The target is the RNase III domain of ribonuclease 3 from Actinobacillus pleuropneumoniae serotype 3.

Target sequence: LERLQKKLGYQFTNLDYLLQALTHRSAGAKNNERLEFLGDSILNFAIGKALFEKFPKANEGELSRMRATLVREQTLAILARKFGLGEYMKLGAGELKSGGYRRESILSDCVEAIIAAIYLDAG

Starting minibinder: QSPEELAKNLFDILKKIDNEDDVEKAAELYNEAAELLRGGNSAKFWVKALVFDLVAAGFLEDPELFQEFKEFAERQ

All structures and effects described here were predicted by computation and judged at the binding interface, not measured.

Round 1 tried A73E, which was computed to be neutral. Ala73, on the binder's fourth helix, only grazed the target's Phe55, and glutamate did the same. Elsewhere, the salt bridges from binder Asp53 to target Lys82 and from binder Asp62 and Glu64 to target Arg65 disappeared, suggesting that those pairs were individually dispensable or offset by something else. The starting design remained the template, the best design so far and the base for the next mutation.

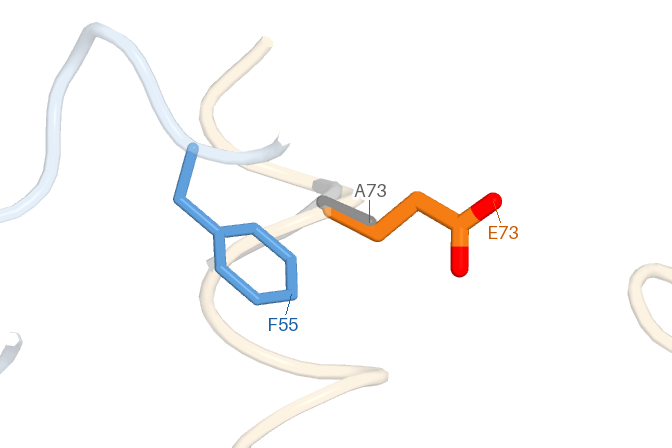
A73E beside target Phe55, with the old side chain in gray, the new one in orange and target residues in blue. In every panel, a dashed line is a polar contact in that particular model; a bond that most other predictions lack is treated as absent in the text.

Round 2 combined Y30F and Q76M, and the pair was computed to be unfavorable. Binder Tyr30, on helix 2, had brushed target Lys54, whereas phenylalanine made no lasting contact. At the binder's C-terminus, Gln76 had hydrogen bonded to the backbone of target Lys54 and rested on Pro56. Methionine lacks the amide for that bond and only skimmed target Lys57. Losing this polar contact may have mattered, but the two mutations could not be separated, and neither was kept.

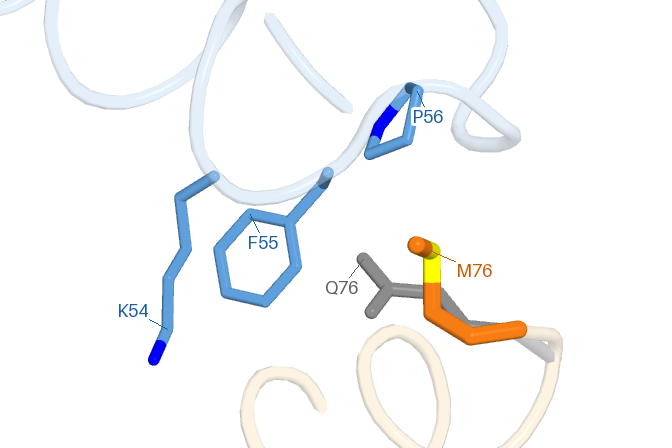
Q76M with target Lys54, Phe55 and Pro56.

In round 3, R38L was computed to be strongly unfavorable. Arg38, on binder helix 2, had lain against target Leu8, Gly9 and Phe83, with its positive charge near Lys82. Leucine might seem a sensible way to keep the packing and remove the repulsion, yet the variant could not be placed reliably on the target. Arginine's length or polar tip may have been needed, though the contacts did not show why. The template kept Arg38.

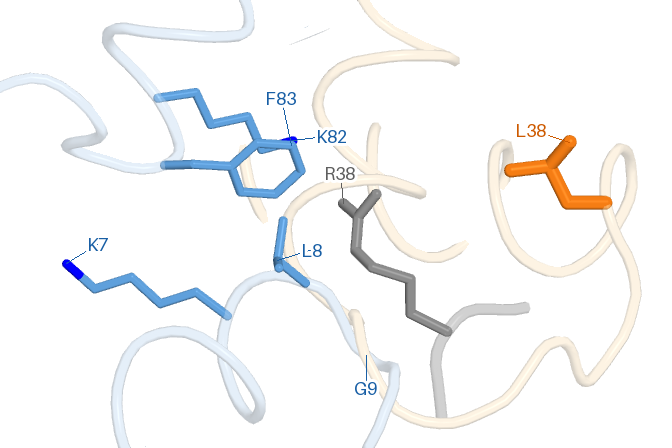
R38L laid onto the template's pose, near target Lys7, Leu8, Gly9, Lys82 and Phe83.

S42A and A73F came together in round 4 and were computed to be very unfavorable. Binder Ser42, in the loop before helix 3, had only a glancing contact with target Gly9, as Ala73 had with Phe55. The variant gave no trustworthy bound arrangement, which such faint contacts do not explain. Either the altered loop or the bulky new ring could have been responsible, and both were dropped.

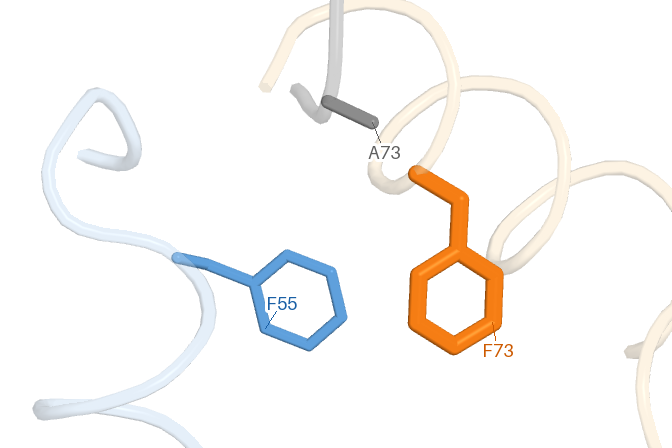
A73F next to target Phe55.

Round 5 introduced L50V, and this was computed to be favorable. Leu50, on binder helix 3, had packed against target Ile115, while the shorter valine sat against Leu79. One turn away, binder Trp46 gained contacts with target Leu8, Phe83 and Ile114, although binder Arg38 left Leu8 and Gly9, and Ala43 left Tyr10. The smaller side chain probably let the helix settle differently into this hydrophobic patch. The variant became the template.

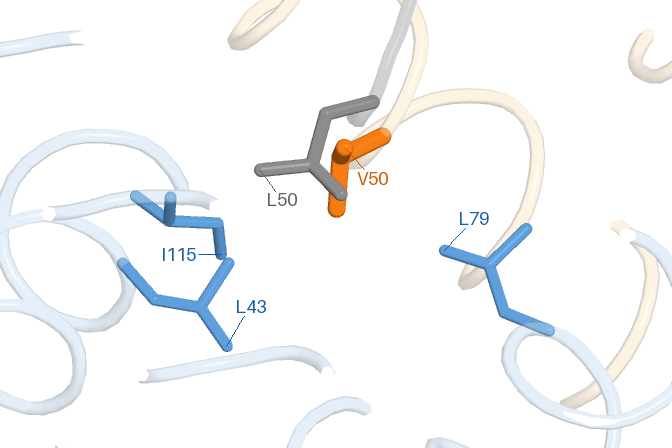
L50V among target Leu43, Leu79 and Ile115.

For round 6, L65R plus F69T was computed to be unfavorable. Both positions lie on binder helix 4. Leu65 had covered target Met66 and Leu70, but arginine instead packed against target Thr69 and hydrogen bonded to it. Binder Phe69 had nestled among target Leu51, Lys54, Phe55 and Met66, whereas threonine hardly reached Phe55. The new polar contact apparently could not repay the lost hydrophobic burial, though neither mutation could be blamed alone. The template was unchanged.

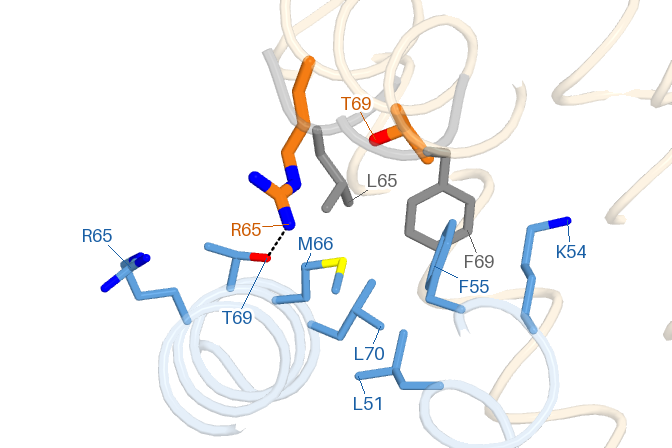
L65R and F69T with target Leu51, Lys54, Phe55, Arg65, Met66, Thr69 and Leu70.

L65F, in round 7, was computed to make little difference. The ring kept leucine's contacts with target Met66 and Leu70 and added Thr69, but neighboring binder Phe69 lost touch with target Leu51 and Met66. The larger hydrophobe seemed to gain surface at its neighbor's expense, and Leu65 stayed.

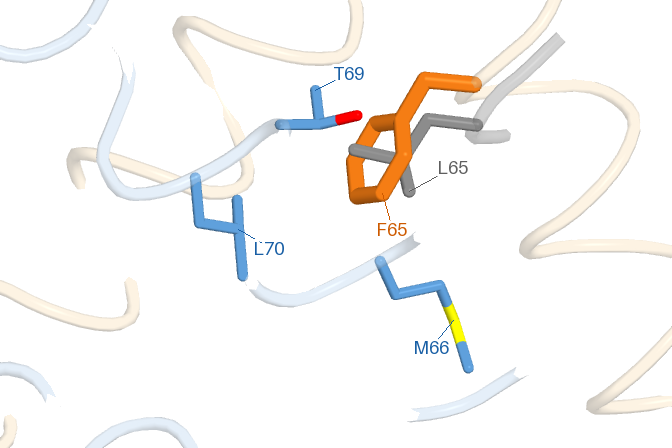
L65F against target Met66, Thr69 and Leu70.

Round 8 tested E64W, also computed to be neutral. Glu64, near the start of binder helix 4, had formed a salt bridge with target Arg65, and tryptophan found no stable partner. As in round 1, this bridge looked expendable, perhaps because surface ion pairs compete with water. The mutation was not adopted.

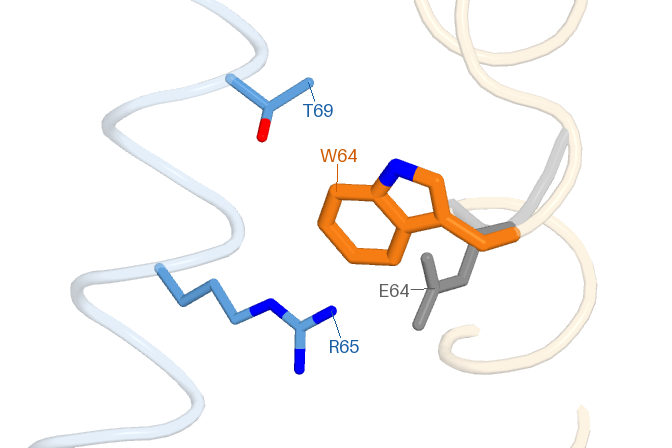
E64W near target Arg65 and Thr69.

In round 9, L54Q with D62W was computed to be neither favorable nor unfavorable. Binder Leu54, on helix 3, had packed against target Leu43, Thr75 and Leu76. Glutamine kept the latter two and hydrogen bonded to Thr75 and the backbone of Leu70. In the following binder loop, Asp62 gave up salt bridges to target Arg65 and Arg72, and tryptophan spread over Thr69, Arg72, Gln74 and Thr75. One site traded packing for polar bonds and the other did the reverse, possibly cancelling out. The template stood.

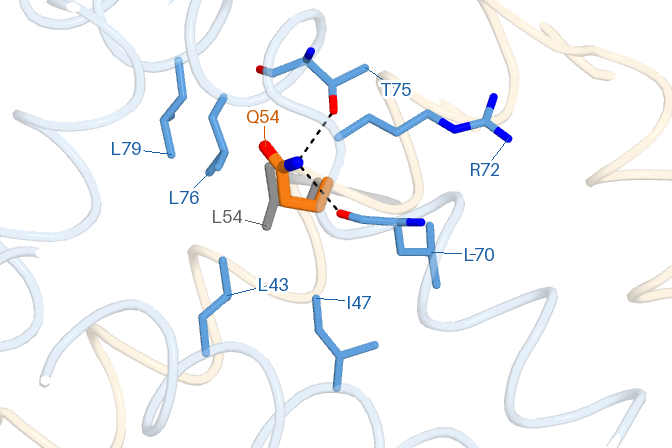
L54Q surrounded by target Leu43, Ile47, Leu70, Arg72, Thr75, Leu76 and Leu79.

The mutation in round 10, E68K, was computed to have no clear effect. Glu68, on binder helix 4, had leaned on target Arg65 and paired with its charge, while lysine made no persistent contact. Tolerance of a full charge reversal again suggested that Arg65 did not depend on any one acidic partner. Glu68 was retained.

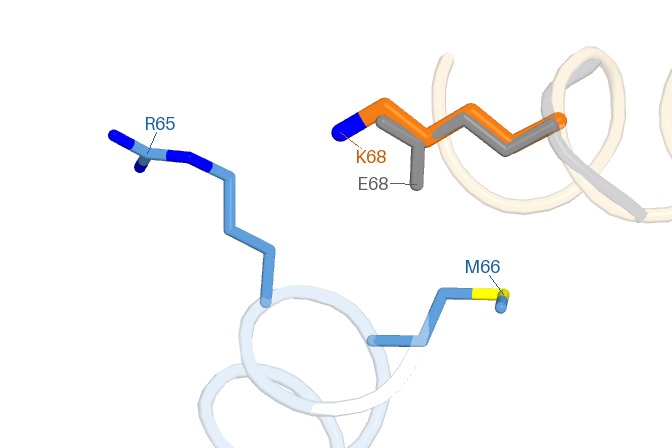
E68K near target Arg65 and Met66.

Round 11 brought A73I, computed to be about even with the template. Isoleucine grazed target Lys54 as well as Phe55 without packing firmly on either. Binder Asp18 gained a salt bridge to target Lys54, while binder Arg75 lost its hydrogen bond to the Lys57 backbone. Position 73 appeared too peripheral to benefit from extra hydrophobic bulk, and alanine stayed.

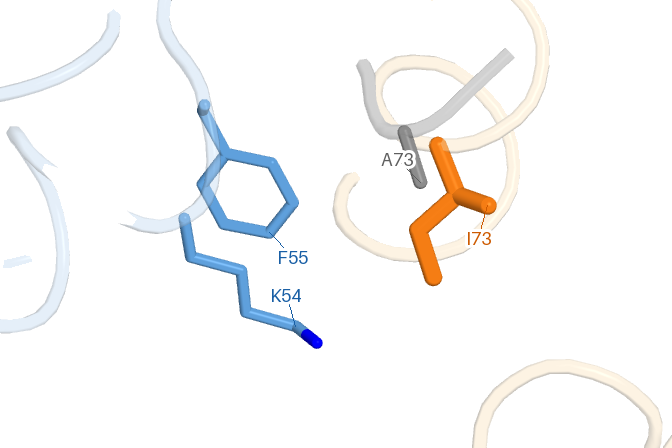
A73I beside target Lys54 and Phe55.

L54K and A57R, both on binder helix 3, made up round 12 and were computed to be neutral together. Lysine preserved leucine's packing on target Leu43, Thr75 and Leu76, added Ile47, and hydrogen bonded to the backbones of Leu70 and Glu73. Arginine kept alanine's contact with target Ile78 and extended to Glu73. As with glutamine earlier, a polar residue at position 54 may have been tolerated because its carbon chain could pack while its tip found backbone partners. Neither mutation was carried forward.

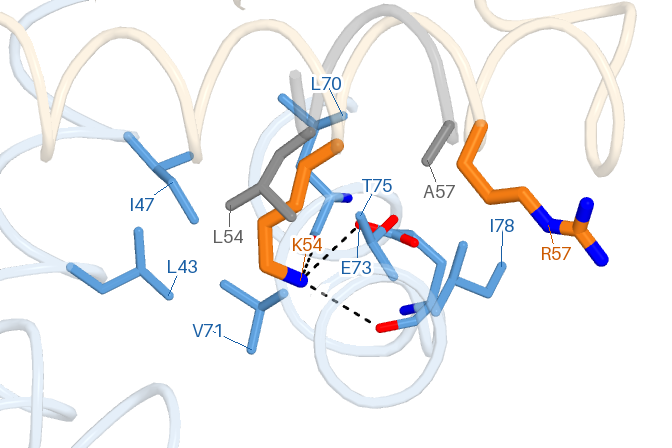
L54K and A57R with target Leu43, Ile47, Leu70, Val71, Glu73, Thr75 and Ile78.

Round 13 paired R38L with R75E and was computed to be severely unfavorable. In this template, binder Arg38 rested on target Phe83 near Lys82. Arg75, at the end of binder helix 4, lay along target Lys57, hydrogen bonded to its backbone and formed a salt bridge with Glu62. Glutamate there would face a like charge, but no dependable complex was predicted in which to check. Since R38L alone had done the same in round 3, the cost of R75E remained unknown. Both were discarded.

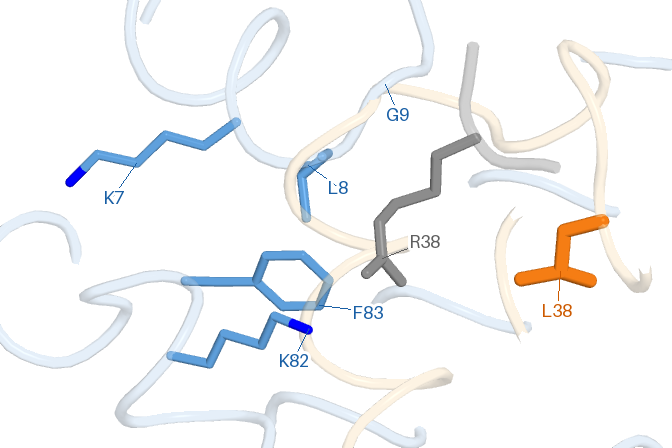
R38L superimposed on the template's pose, with target Lys7, Leu8, Gly9, Lys82 and Phe83.

In round 14, F69I was computed to be unfavorable by a wide margin. Isoleucine still touched target Phe55 and Met66 but no longer reached Leu51 or Lys54. Binder Leu65 also slid from target Met66 and Leu70 onto Thr69, and binder Arg75 lost its backbone hydrogen bond. Hydrophobicity alone was evidently insufficient, and the broad ring probably both filled the site and positioned helix 4. Phe69 stayed in the template.

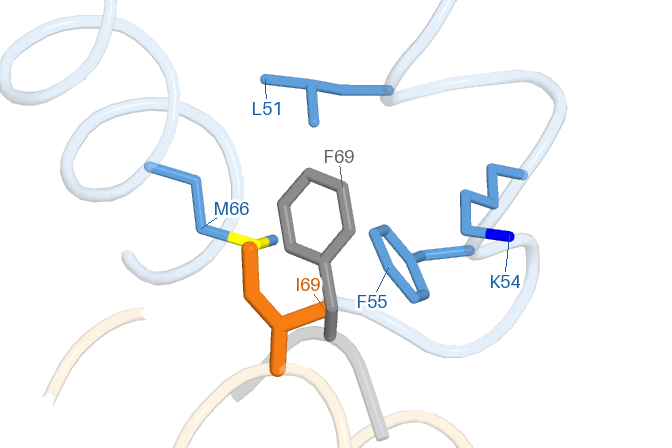
F69I among target Leu51, Lys54, Phe55 and Met66.

E61K followed in round 15 and was computed to change little. Glu61, at the end of binder helix 3, had packed on target Gln74 and Ile78 and hydrogen bonded to Thr75. Lysine kept only Ile78, implying that the other contacts contributed modestly at most. It was not taken up.

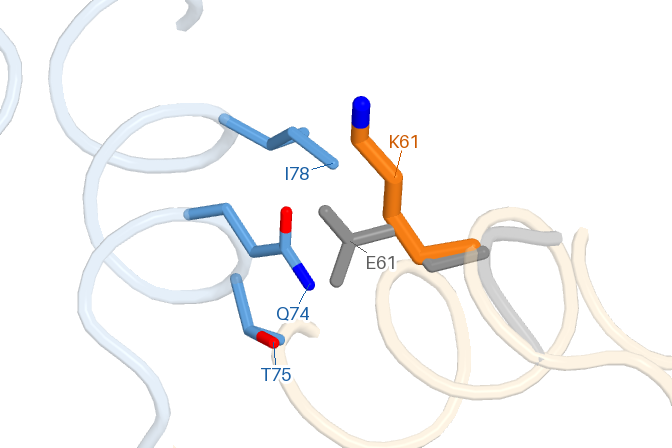
E61K near target Gln74, Thr75 and Ile78.

Round 16 joined V50F to F69V, a combination computed to be heavily unfavorable. At binder position 50, phenylalanine reached beyond target Leu79 to Leu43, Leu76, Val111 and Ile115, while binder Trp46 lost Phe83. Valine at binder position 69 held on to only Phe55. Given round 14, removing that ring was a plausible cause, but crowding at position 50 could not be excluded. The wider packing did not rescue the variant, and it was set aside.

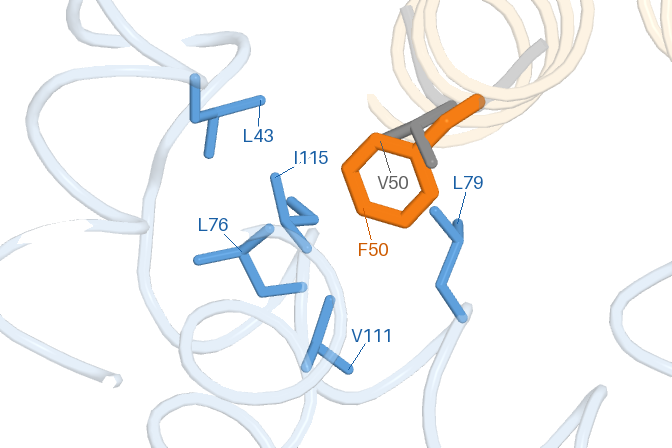
V50F with target Leu43, Leu76, Leu79, Val111 and Ile115.

R38Q and L65K, in round 17, were computed to be markedly unfavorable. The mutations removed the binder arginine that lay on target Phe83 and put a charge where binder Leu65 had covered target Met66 and Leu70, close to the positive Arg65. The prediction could not settle on a binding mode, so there were no new contacts to assess. Either change could have been responsible, and the template kept both original residues.

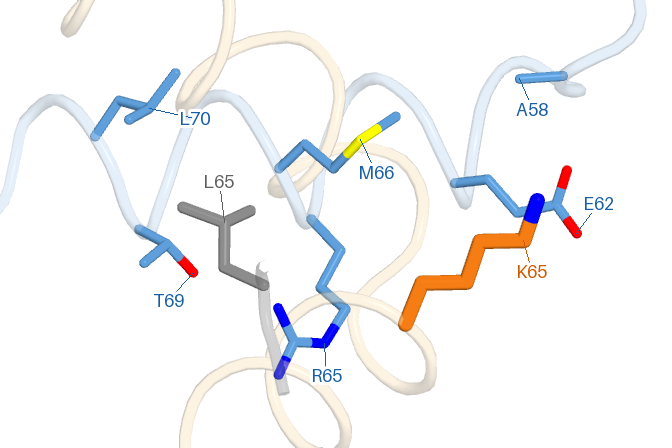
L65K laid onto the template's pose, near target Ala58, Glu62, Arg65, Met66, Thr69 and Leu70.

Round 18 combined W46M and A57I on binder helix 3, and the result was computed to be favorable. Trp46 had hydrogen bonded to the backbone of target Leu8 and packed on Leu8, Phe83, Ile114, Ile115 and Ile118. Methionine kept just the packing on Leu8 and Ile118. Meanwhile, Ile57 extended alanine's contact with target Ile78 to Thr75 and Leu79. Binder Arg38 returned to target Leu8 and Gly9, and binder Asp18 paired with target Lys54. A flexible residue at one end and fuller packing at the other may have seated the helix better, though their separate contributions were unknown. Both entered the template.

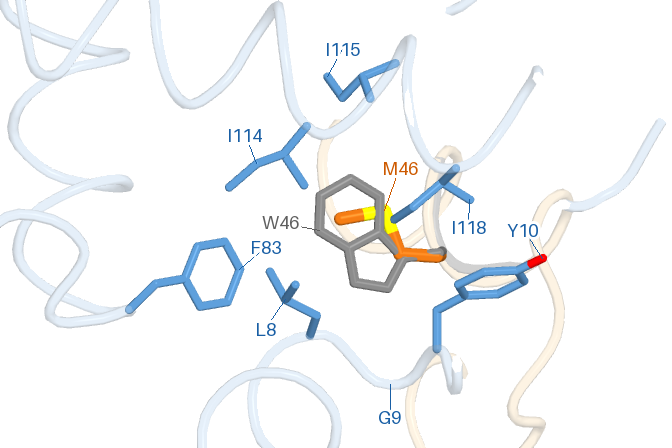
W46M with target Leu8, Gly9, Tyr10, Phe83, Ile114, Ile115 and Ile118.

Round 19 tried L65F on this new template, where it was computed to be neutral. Phenylalanine again added target Thr69 to Met66 and Leu70, while binder Phe69 lost target Leu51 and binder Glu68 lost Met66. This looked like the same exchange as in round 7, and leucine remained.

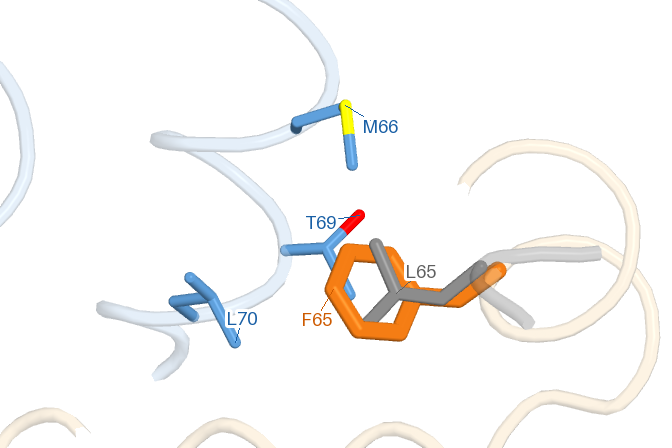
L65F beside target Met66, Thr69 and Leu70.

The best design overall was the template from round 18, carrying W46M, L50V and A57I. It was computed to be favorable relative to the start, and its interface was predicted with confidence.

Final sequence: QSPEELAKNLFDILKKIDNEDDVEKAAELYNEAAELLRGGNSAKFMVKAVVFDLVAIGFLEDPELFQEFKEFAERQ

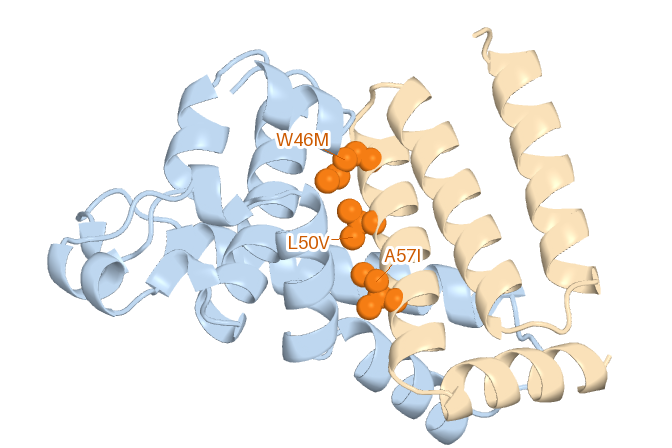
The final complex, with the target in pale blue, the binder in pale orange and side chains that differ from the start as orange spheres.

For this target, the predictions favored hydrophobic side chains of well-matched size on binder helices 3 and 4. Helix 3 did best with a compact valine at position 50 against target Leu79, plus the pairing of Met46 near target Leu8 and Ile118 with Ile57 over target Thr75, Ile78 and Leu79. Binder Val51, Leu54 and Val55 completed that face, although position 54 accepted glutamine or lysine in double mutants. On helix 4, the predictions favored the aromatic Phe69 among target Leu51, Lys54, Phe55 and Met66, with leucine or phenylalanine at position 65 over target Met66 and Leu70. Binder Phe72 and Arg75 continued this surface toward target Glu62, but neither was tested alone.

The clearest changes to avoid were replacing binder Phe69 with a smaller branched residue and replacing Arg38, despite its proximity to target Lys82. Positive charge at binder position 65 also appeared only in unfavorable variants, always alongside another mutation. Individual acidic residues at binder positions 61, 64 and 68 mattered little, and simply adding contacts did not reliably improve predicted binding.